The target is a hydrogenase maturation protease from Betaproteobacteria, possibly a single domain of it: MVAARILCIGNRFVGGDDFGPRVYDTLAGMERPADVEIVDGGLAGLNLLRFLEDGRPVVFVDAVSGFASIGEITVIDGDTVARQTNGSFGHEAGLPFLLSVLPAVVDNPPPRIRLVGCEGGASDGAVLDAARLSLQLALEAG

The starting design is a 63-residue minibinder: SESERRYAAHLREYPAIMRVGAILRRKLRREGPGGVETQRLLDELAPYFADFLADFSAFLASQ

Predicted structure:
């Protein structure tokens, strides 16, 4: 049974938006508990709701802007991420919209949600640090 | 192609968009005029349907 999830967000083929995919690849090569699921979440659409409906903790990994110094890893609470929605994102739902609809569609208490973000471009070292931090946060949420 | 990638992405999204839409519309019916936040979420969801139809039409035209 899944105890926690790490959902990595981004576009693997776009420089500057490949942080999540790079962390996903790093996590896939790491030893981790079998009950921590890692997911390549792509562009963070509403299709990800299926991972957020069982009450288990979720850690998102995504590039951020406006939260930290360039190259810095930061942890952002899910409520803060949800407040970034401005209602004009077009057809591909971003992470803020996904999290803003979640209370309306979930039958159980919403899961604990945090985001591990990197401001600007990420070094290989930052990617590794983010992978380790994401796993640590997922295990702590138990 | 670009058109194919966009359509494939929307195809993954479509069931979730329909489900969320149905849930929000049902919720709004229960809340009535006071459902300002639910209405806002529905308004924000509406462009996803329009973009899906446009991308689907573009994909069909490219066959």

The site is largely hydrophobic, built around the target's helical residues Leu46, Phe97, Val101 and Val105, with polar Asn47, Arg50 and Glu53 nearby. The binder meets it with two helices, the first carrying Glu13, Arg19 and Val20, the second Leu41, Glu44, Leu45 and Tyr48. Every structure and outcome here is computed, not measured. Each mutant is compared with the parent, the best design so far.

Tyrosine in place of both Arg19 and Ile23 makes a far poorer predicted binder. In the parent, Arg19 forms a salt bridge with target Glu53, and Ile23 rests against target Val105. The mutant has no reliable pose, perhaps because the bulky rings remove a charge pair and crowd a snug contact.

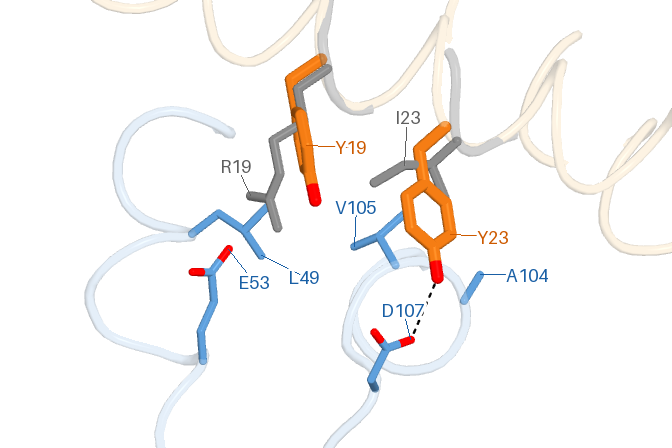
Tyrosines at 19 and 23 near target Glu53 and Val105, with old side chains gray, new ones orange and target residues blue. Here and below, any dashes link polar atoms that lie close in one sampled model; some don't hold up in repeat predictions, and the text doesn't count them.

With glutamine in place of Glu13 and serine in place of Glu44, the mutant scores below the parent. Glu13 hydrogen-bonds to the backbone of target Leu46 and Asn47, while Glu44 lies against target Phe97. No convincing complex emerges. Glutamine keeps the shape of Glu13, so the missing charge may matter.

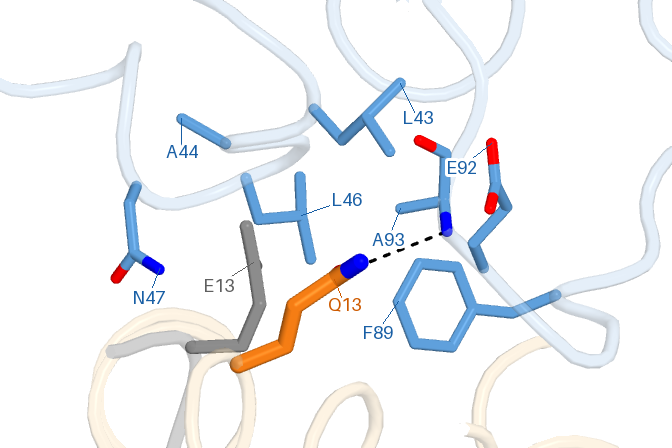
Glutamine in place of Glu13, near target Leu46 and Asn47.

Valine in place of Glu13, together with leucine in place of Asp55, is predicted to be damaging. Asp55 has no lasting target contact to lose, but valine's side chain cannot make Glu13's hydrogen bonds, a plausible reason the pose becomes uncertain.

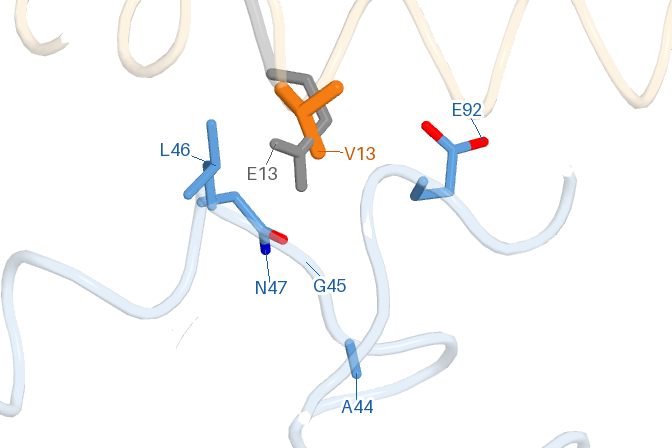
Valine in place of Glu13, near target Gly45, Leu46 and Asn47.

Lysine in place of Arg19 and leucine in place of Glu44 give a poorer predicted binder, without a dependable pose. Lysine stays positive but may not reproduce arginine's reach and forked grip on target Glu53. Leucine ought to suit target Phe97, though the pairing hides its own effect.

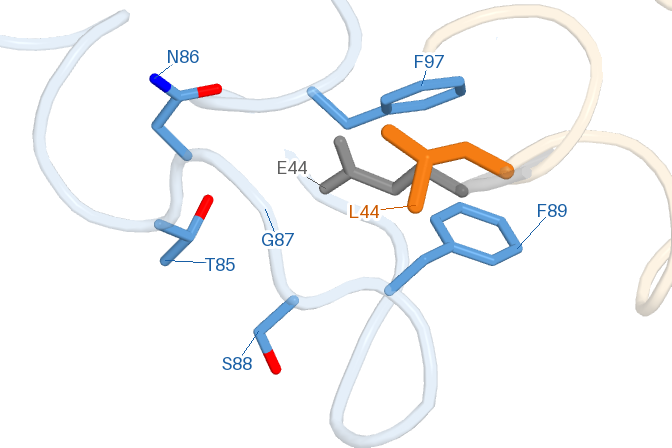
Leucine in place of Glu44, near target Thr85 and Phe97.

Serine in place of Ala16, with alanine in place of Leu41, scores below the parent. The original residues touch target Leu46 and Ser100 respectively, and the mutant cannot be placed with confidence. Adding polarity at one contact and trimming the other could each weaken the packing.

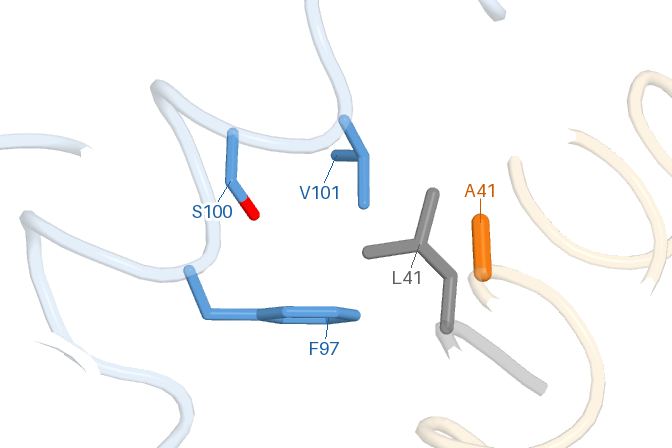
Alanine in place of Leu41, near target Phe97, Ser100 and Val101.

Lysine in place of Glu13, again with alanine in place of Leu41, is predicted to be severely damaging. The pose is unresolved. Backbone NH groups, like those of target Leu46 and Asn47, need a hydrogen-bond acceptor, and lysine offers a positively charged donor.

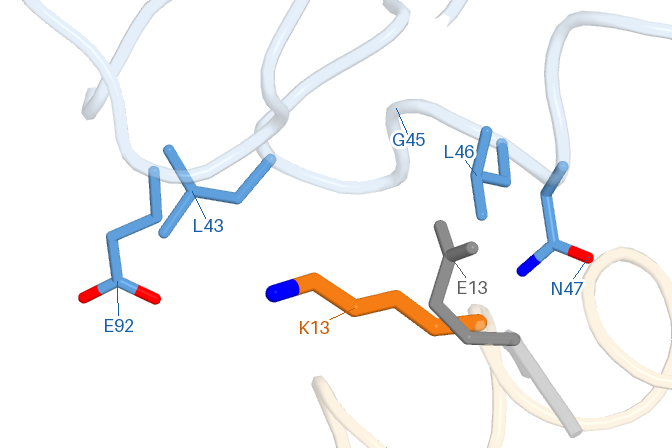
Lysine in place of Glu13, near target Gly45, Leu46 and Asn47.

Histidine in place of Leu45 and arginine in place of Tyr48 are predicted to be tolerated, scoring about level with the parent. Both still touch target Phe97, as their flat groups might allow. Position 48 leaves target Glu92 and Ala93, and Glu13 loses a hydrogen bond to Asn47, while binder Leu24 reaches target Val101. The parent stays.

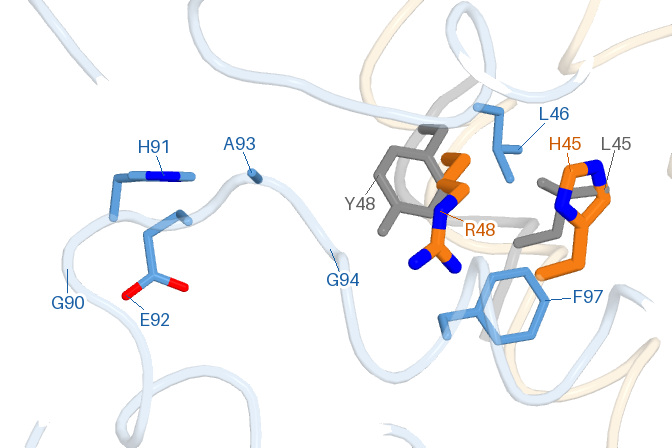
Histidine at 45 and arginine at 48, near target Ala93 and Phe97.

A mutant with leucine in place of Val20 and phenylalanine in place of Glu44 scores far below the parent. Val20 sits against target Leu46 and Val105, and Glu44 against Phe97. With no trustworthy new pose, overcrowding by the larger side chains is only an inference.

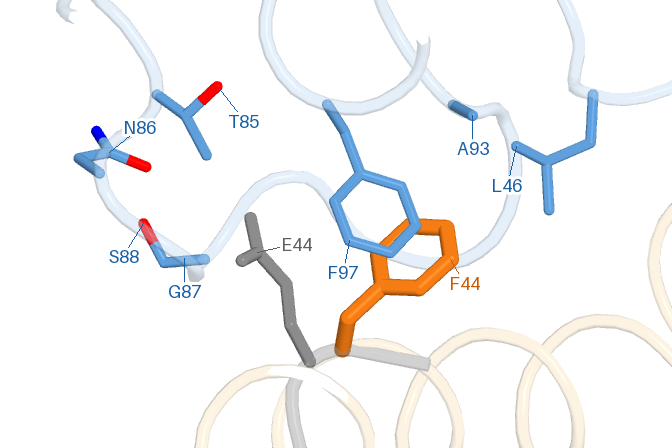
Phenylalanine in place of Glu44, laid onto the parent's pose near target Ala93 and Phe97.

Phenylalanine in place of Tyr14 and alanine in place of Asp51 yield a better predicted binder, which becomes the parent. Neither position touches the target consistently, before or after, and Glu13 loses its packing against target Asn47. Contacts do not explain the gain, although alanine generally suits a helix better than aspartate.

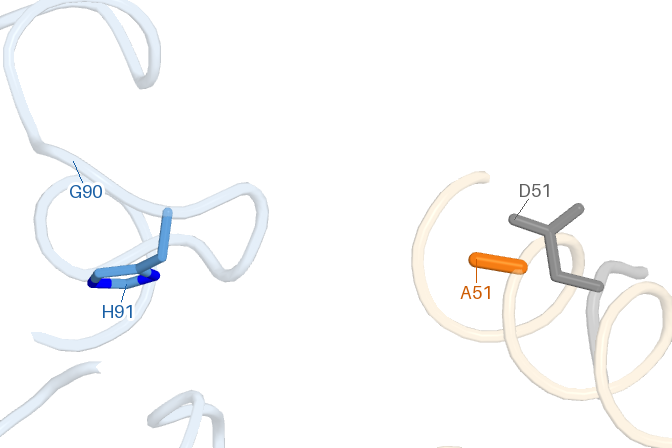
Alanine in place of Asp51, near target Gly90 and His91.

Glutamate in place of both Ala9 and Leu11 is predicted to be advantageous, and both replacements carry forward. Neither original residue has a steady target contact. Glu9 now grazes target Gly42, Leu43 and Asn47, while Glu11 stays clear. So light a touch explains little, and the glutamates might instead steady their arginine-rich helix.

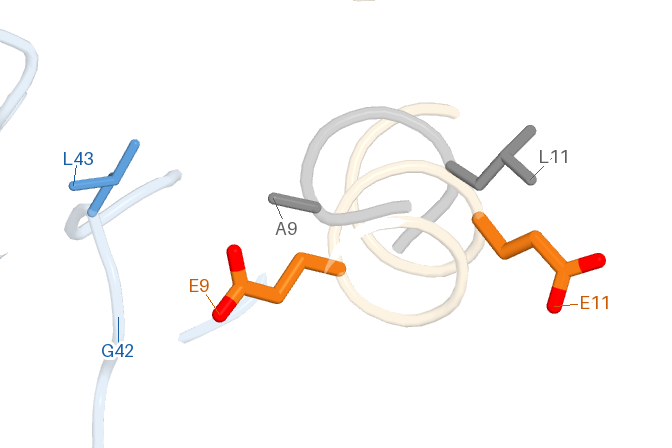
Glutamates at 9 and 11, with target Gly42 and Leu43.

Alanine in place of both Glu2 and Glu44 makes a poorer predicted binder. The positions keep their partners, target Phe13 and Phe97, but offer them less surface. Binder Tyr48 also shifts its hydrogen bond from the backbone of target Leu46 to that of Ala93.

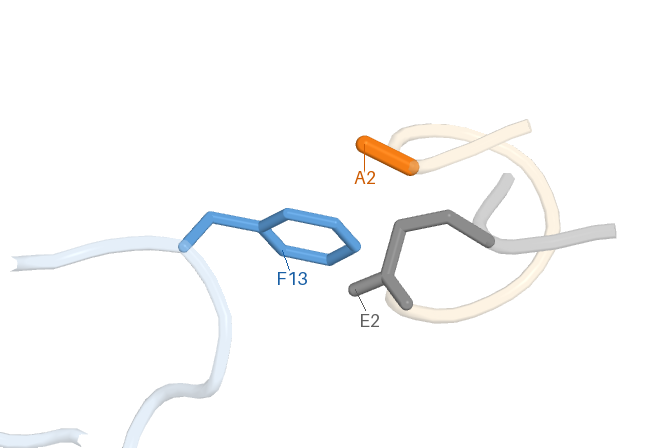
Alanine in place of Glu2, beside target Phe13.

Methionine in place of Glu2 and phenylalanine in place of Tyr48 leave the prediction essentially unchanged, and are not kept. Position 2 moves from target Phe13 to target Arg12. Lacking a hydroxyl, Phe48 loses the hydrogen bond to target Leu46 but spreads onto Gly45, Ala93 and Gly94. Binder Arg6 and Phe52 also reach target Leu43, so new packing may offset the loss.

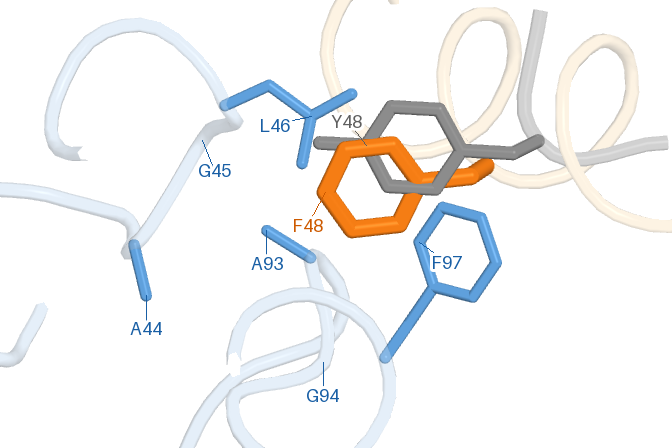
Phenylalanine in place of Tyr48, among target Leu46, Ala93, Gly94 and Phe97.

Tryptophan in place of Ile17, with methionine in place of Leu41, scores far below the parent. Trp17 leans on target Leu46, which isoleucine only brushed, and position 41 slides from target Ser100 and Val101 to Val101 and Ala104. The added bulk may displace the first helix: binder Arg5 loses its salt bridge to target Asp40, and Glu2 and Glu13 stop packing against target Phe13 and Leu46.

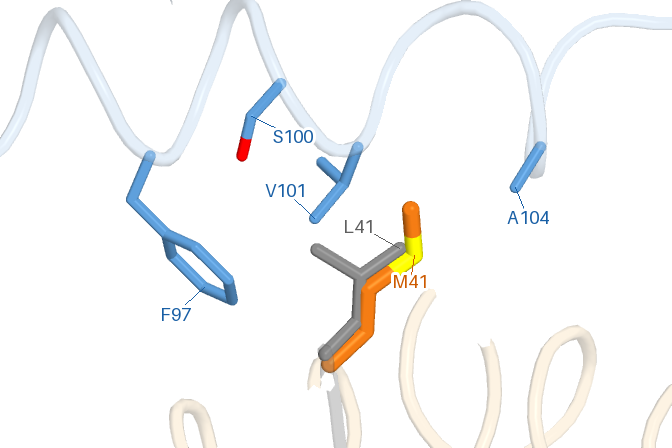
Methionine in place of Leu41, near target Ser100, Val101 and Ala104.

Threonine in place of Ala16 and phenylalanine in place of Asp55 produce a much poorer predicted binder. Position 16 keeps target Leu46 but trades Asn47 for Leu49, while 55 remains off the interface. Binder Glu2 and Arg5 again lose their partners. As with serine, this spot may resent something larger and more polar than alanine.

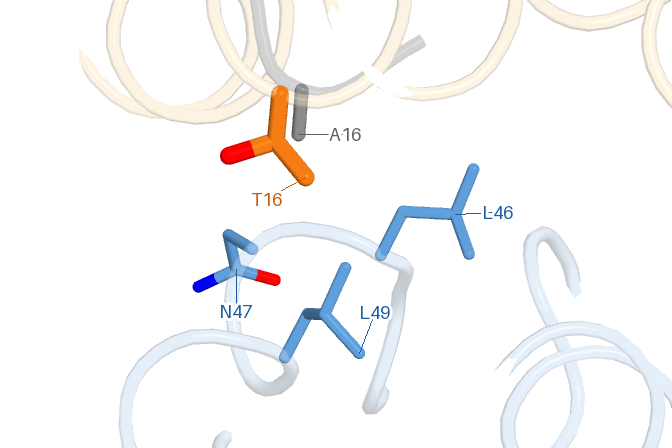
Threonine in place of Ala16, near target Leu46, Asn47 and Leu49.

Methionine in place of Leu45 plus tyrosine in place of Asp55 is predicted to be damaging. Met45 keeps target Phe97 and adds Leu46, but binder Tyr48 loses its hydrogen bond to that leucine's backbone. Tyr55 finds no steady partner, and it is unclear which replacement is responsible.

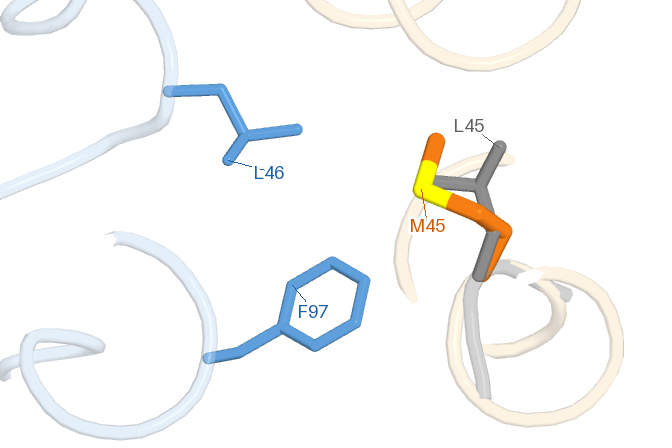
Methionine in place of Leu45, near target Leu46 and Phe97.

With tryptophan in place of both Glu2 and Val20, the mutant falls far below the parent and has no credible pose. Glu2 had touched target Phe13, and Val20 target Leu46. Together with the leucine mutant, this suggests little spare room at position 20.

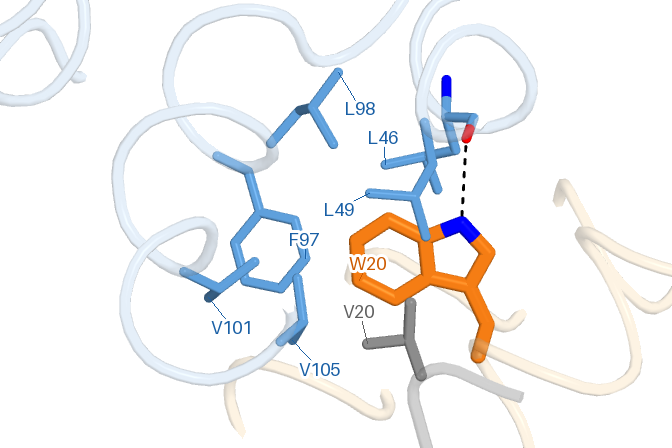
Tryptophan in place of Val20, near target Leu46, Val101 and Val105.

Tyrosine in place of His10 and leucine in place of Glu44 give a better predicted binder and a new parent. Position 10 stays away from the target, while Leu44 keeps the contact with target Phe97, now with a wholly nonpolar side chain. That may help, though Tyr10 could contribute. Leu44's earlier poor showing came in another background and alongside Lys19, which casts suspicion on the lysine.

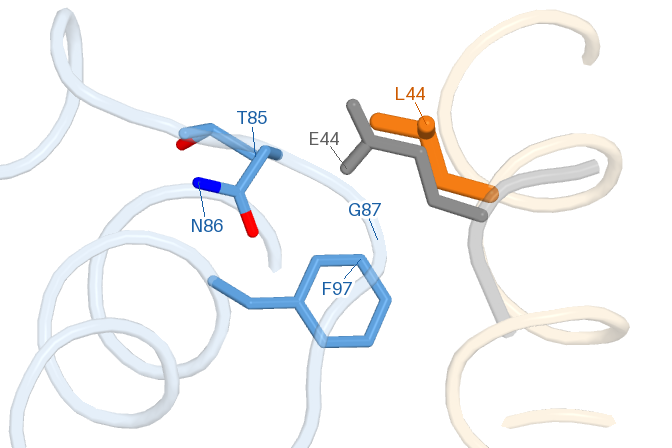
Leucine in place of Glu44, near target Thr85, Gly87 and Phe97.

Phenylalanine in place of Tyr7 and serine in place of Asp55 are predicted to be strongly damaging. Neither position holds a target contact in either design. Binder Arg12 stops packing against target Arg50 and Glu13 regains its packing on Asn47, but these shifts hardly account for the drop.

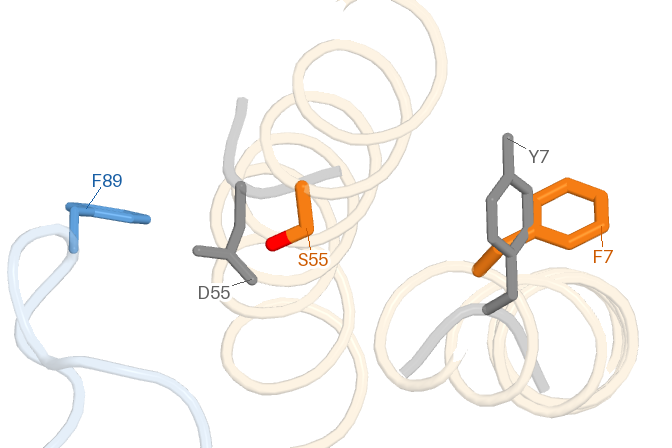
Phenylalanine at 7 and serine at 55, with target Phe89.

The best design overall carries Glu9, Tyr10, Glu11, Phe14, Leu44 and Ala51. It is a far better predicted binder than the start, with a confidently modelled interface: SESERRYAEYEREFPAIMRVGAILRRKLRREGPGGVETQRLLDLLAPYFAAFLADFSAFLASQ

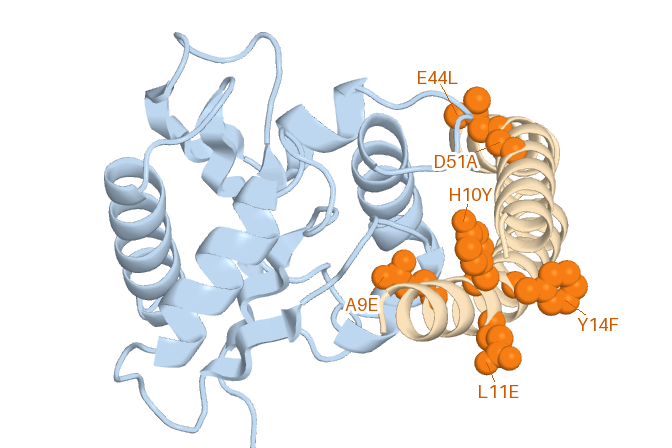
The final complex, with the target pale blue, the binder pale orange and changed side chains as orange spheres.

Since every replacement was tested in a pair, the lessons are tentative. The predictions favor a binder with glutamate at 13, hydrogen-bonding to the backbone of target Leu46 and Asn47, and arginines at 5 and 19, pairing with target Asp40 and Glu53. Around target Leu46 they favor compact nonpolar residues, Ala16 and Val20. Binder Ile23 and Leu41 cover the patch from target Ser100 to Val105, and Leu44, Leu45 and Tyr48 surround target Phe97. Positions 45 and 48 show some latitude, including phenylalanine at 48.

The predictions argue against removing the carboxylate at 13, replacing Arg19, shortening Leu41 or adding bulk at 16, 17 and 20. Extra contacts alone are not enough, and positions off the interface also deserve care: most retained replacements lie there, yet every mutant that replaces Asp55 scores below its parent.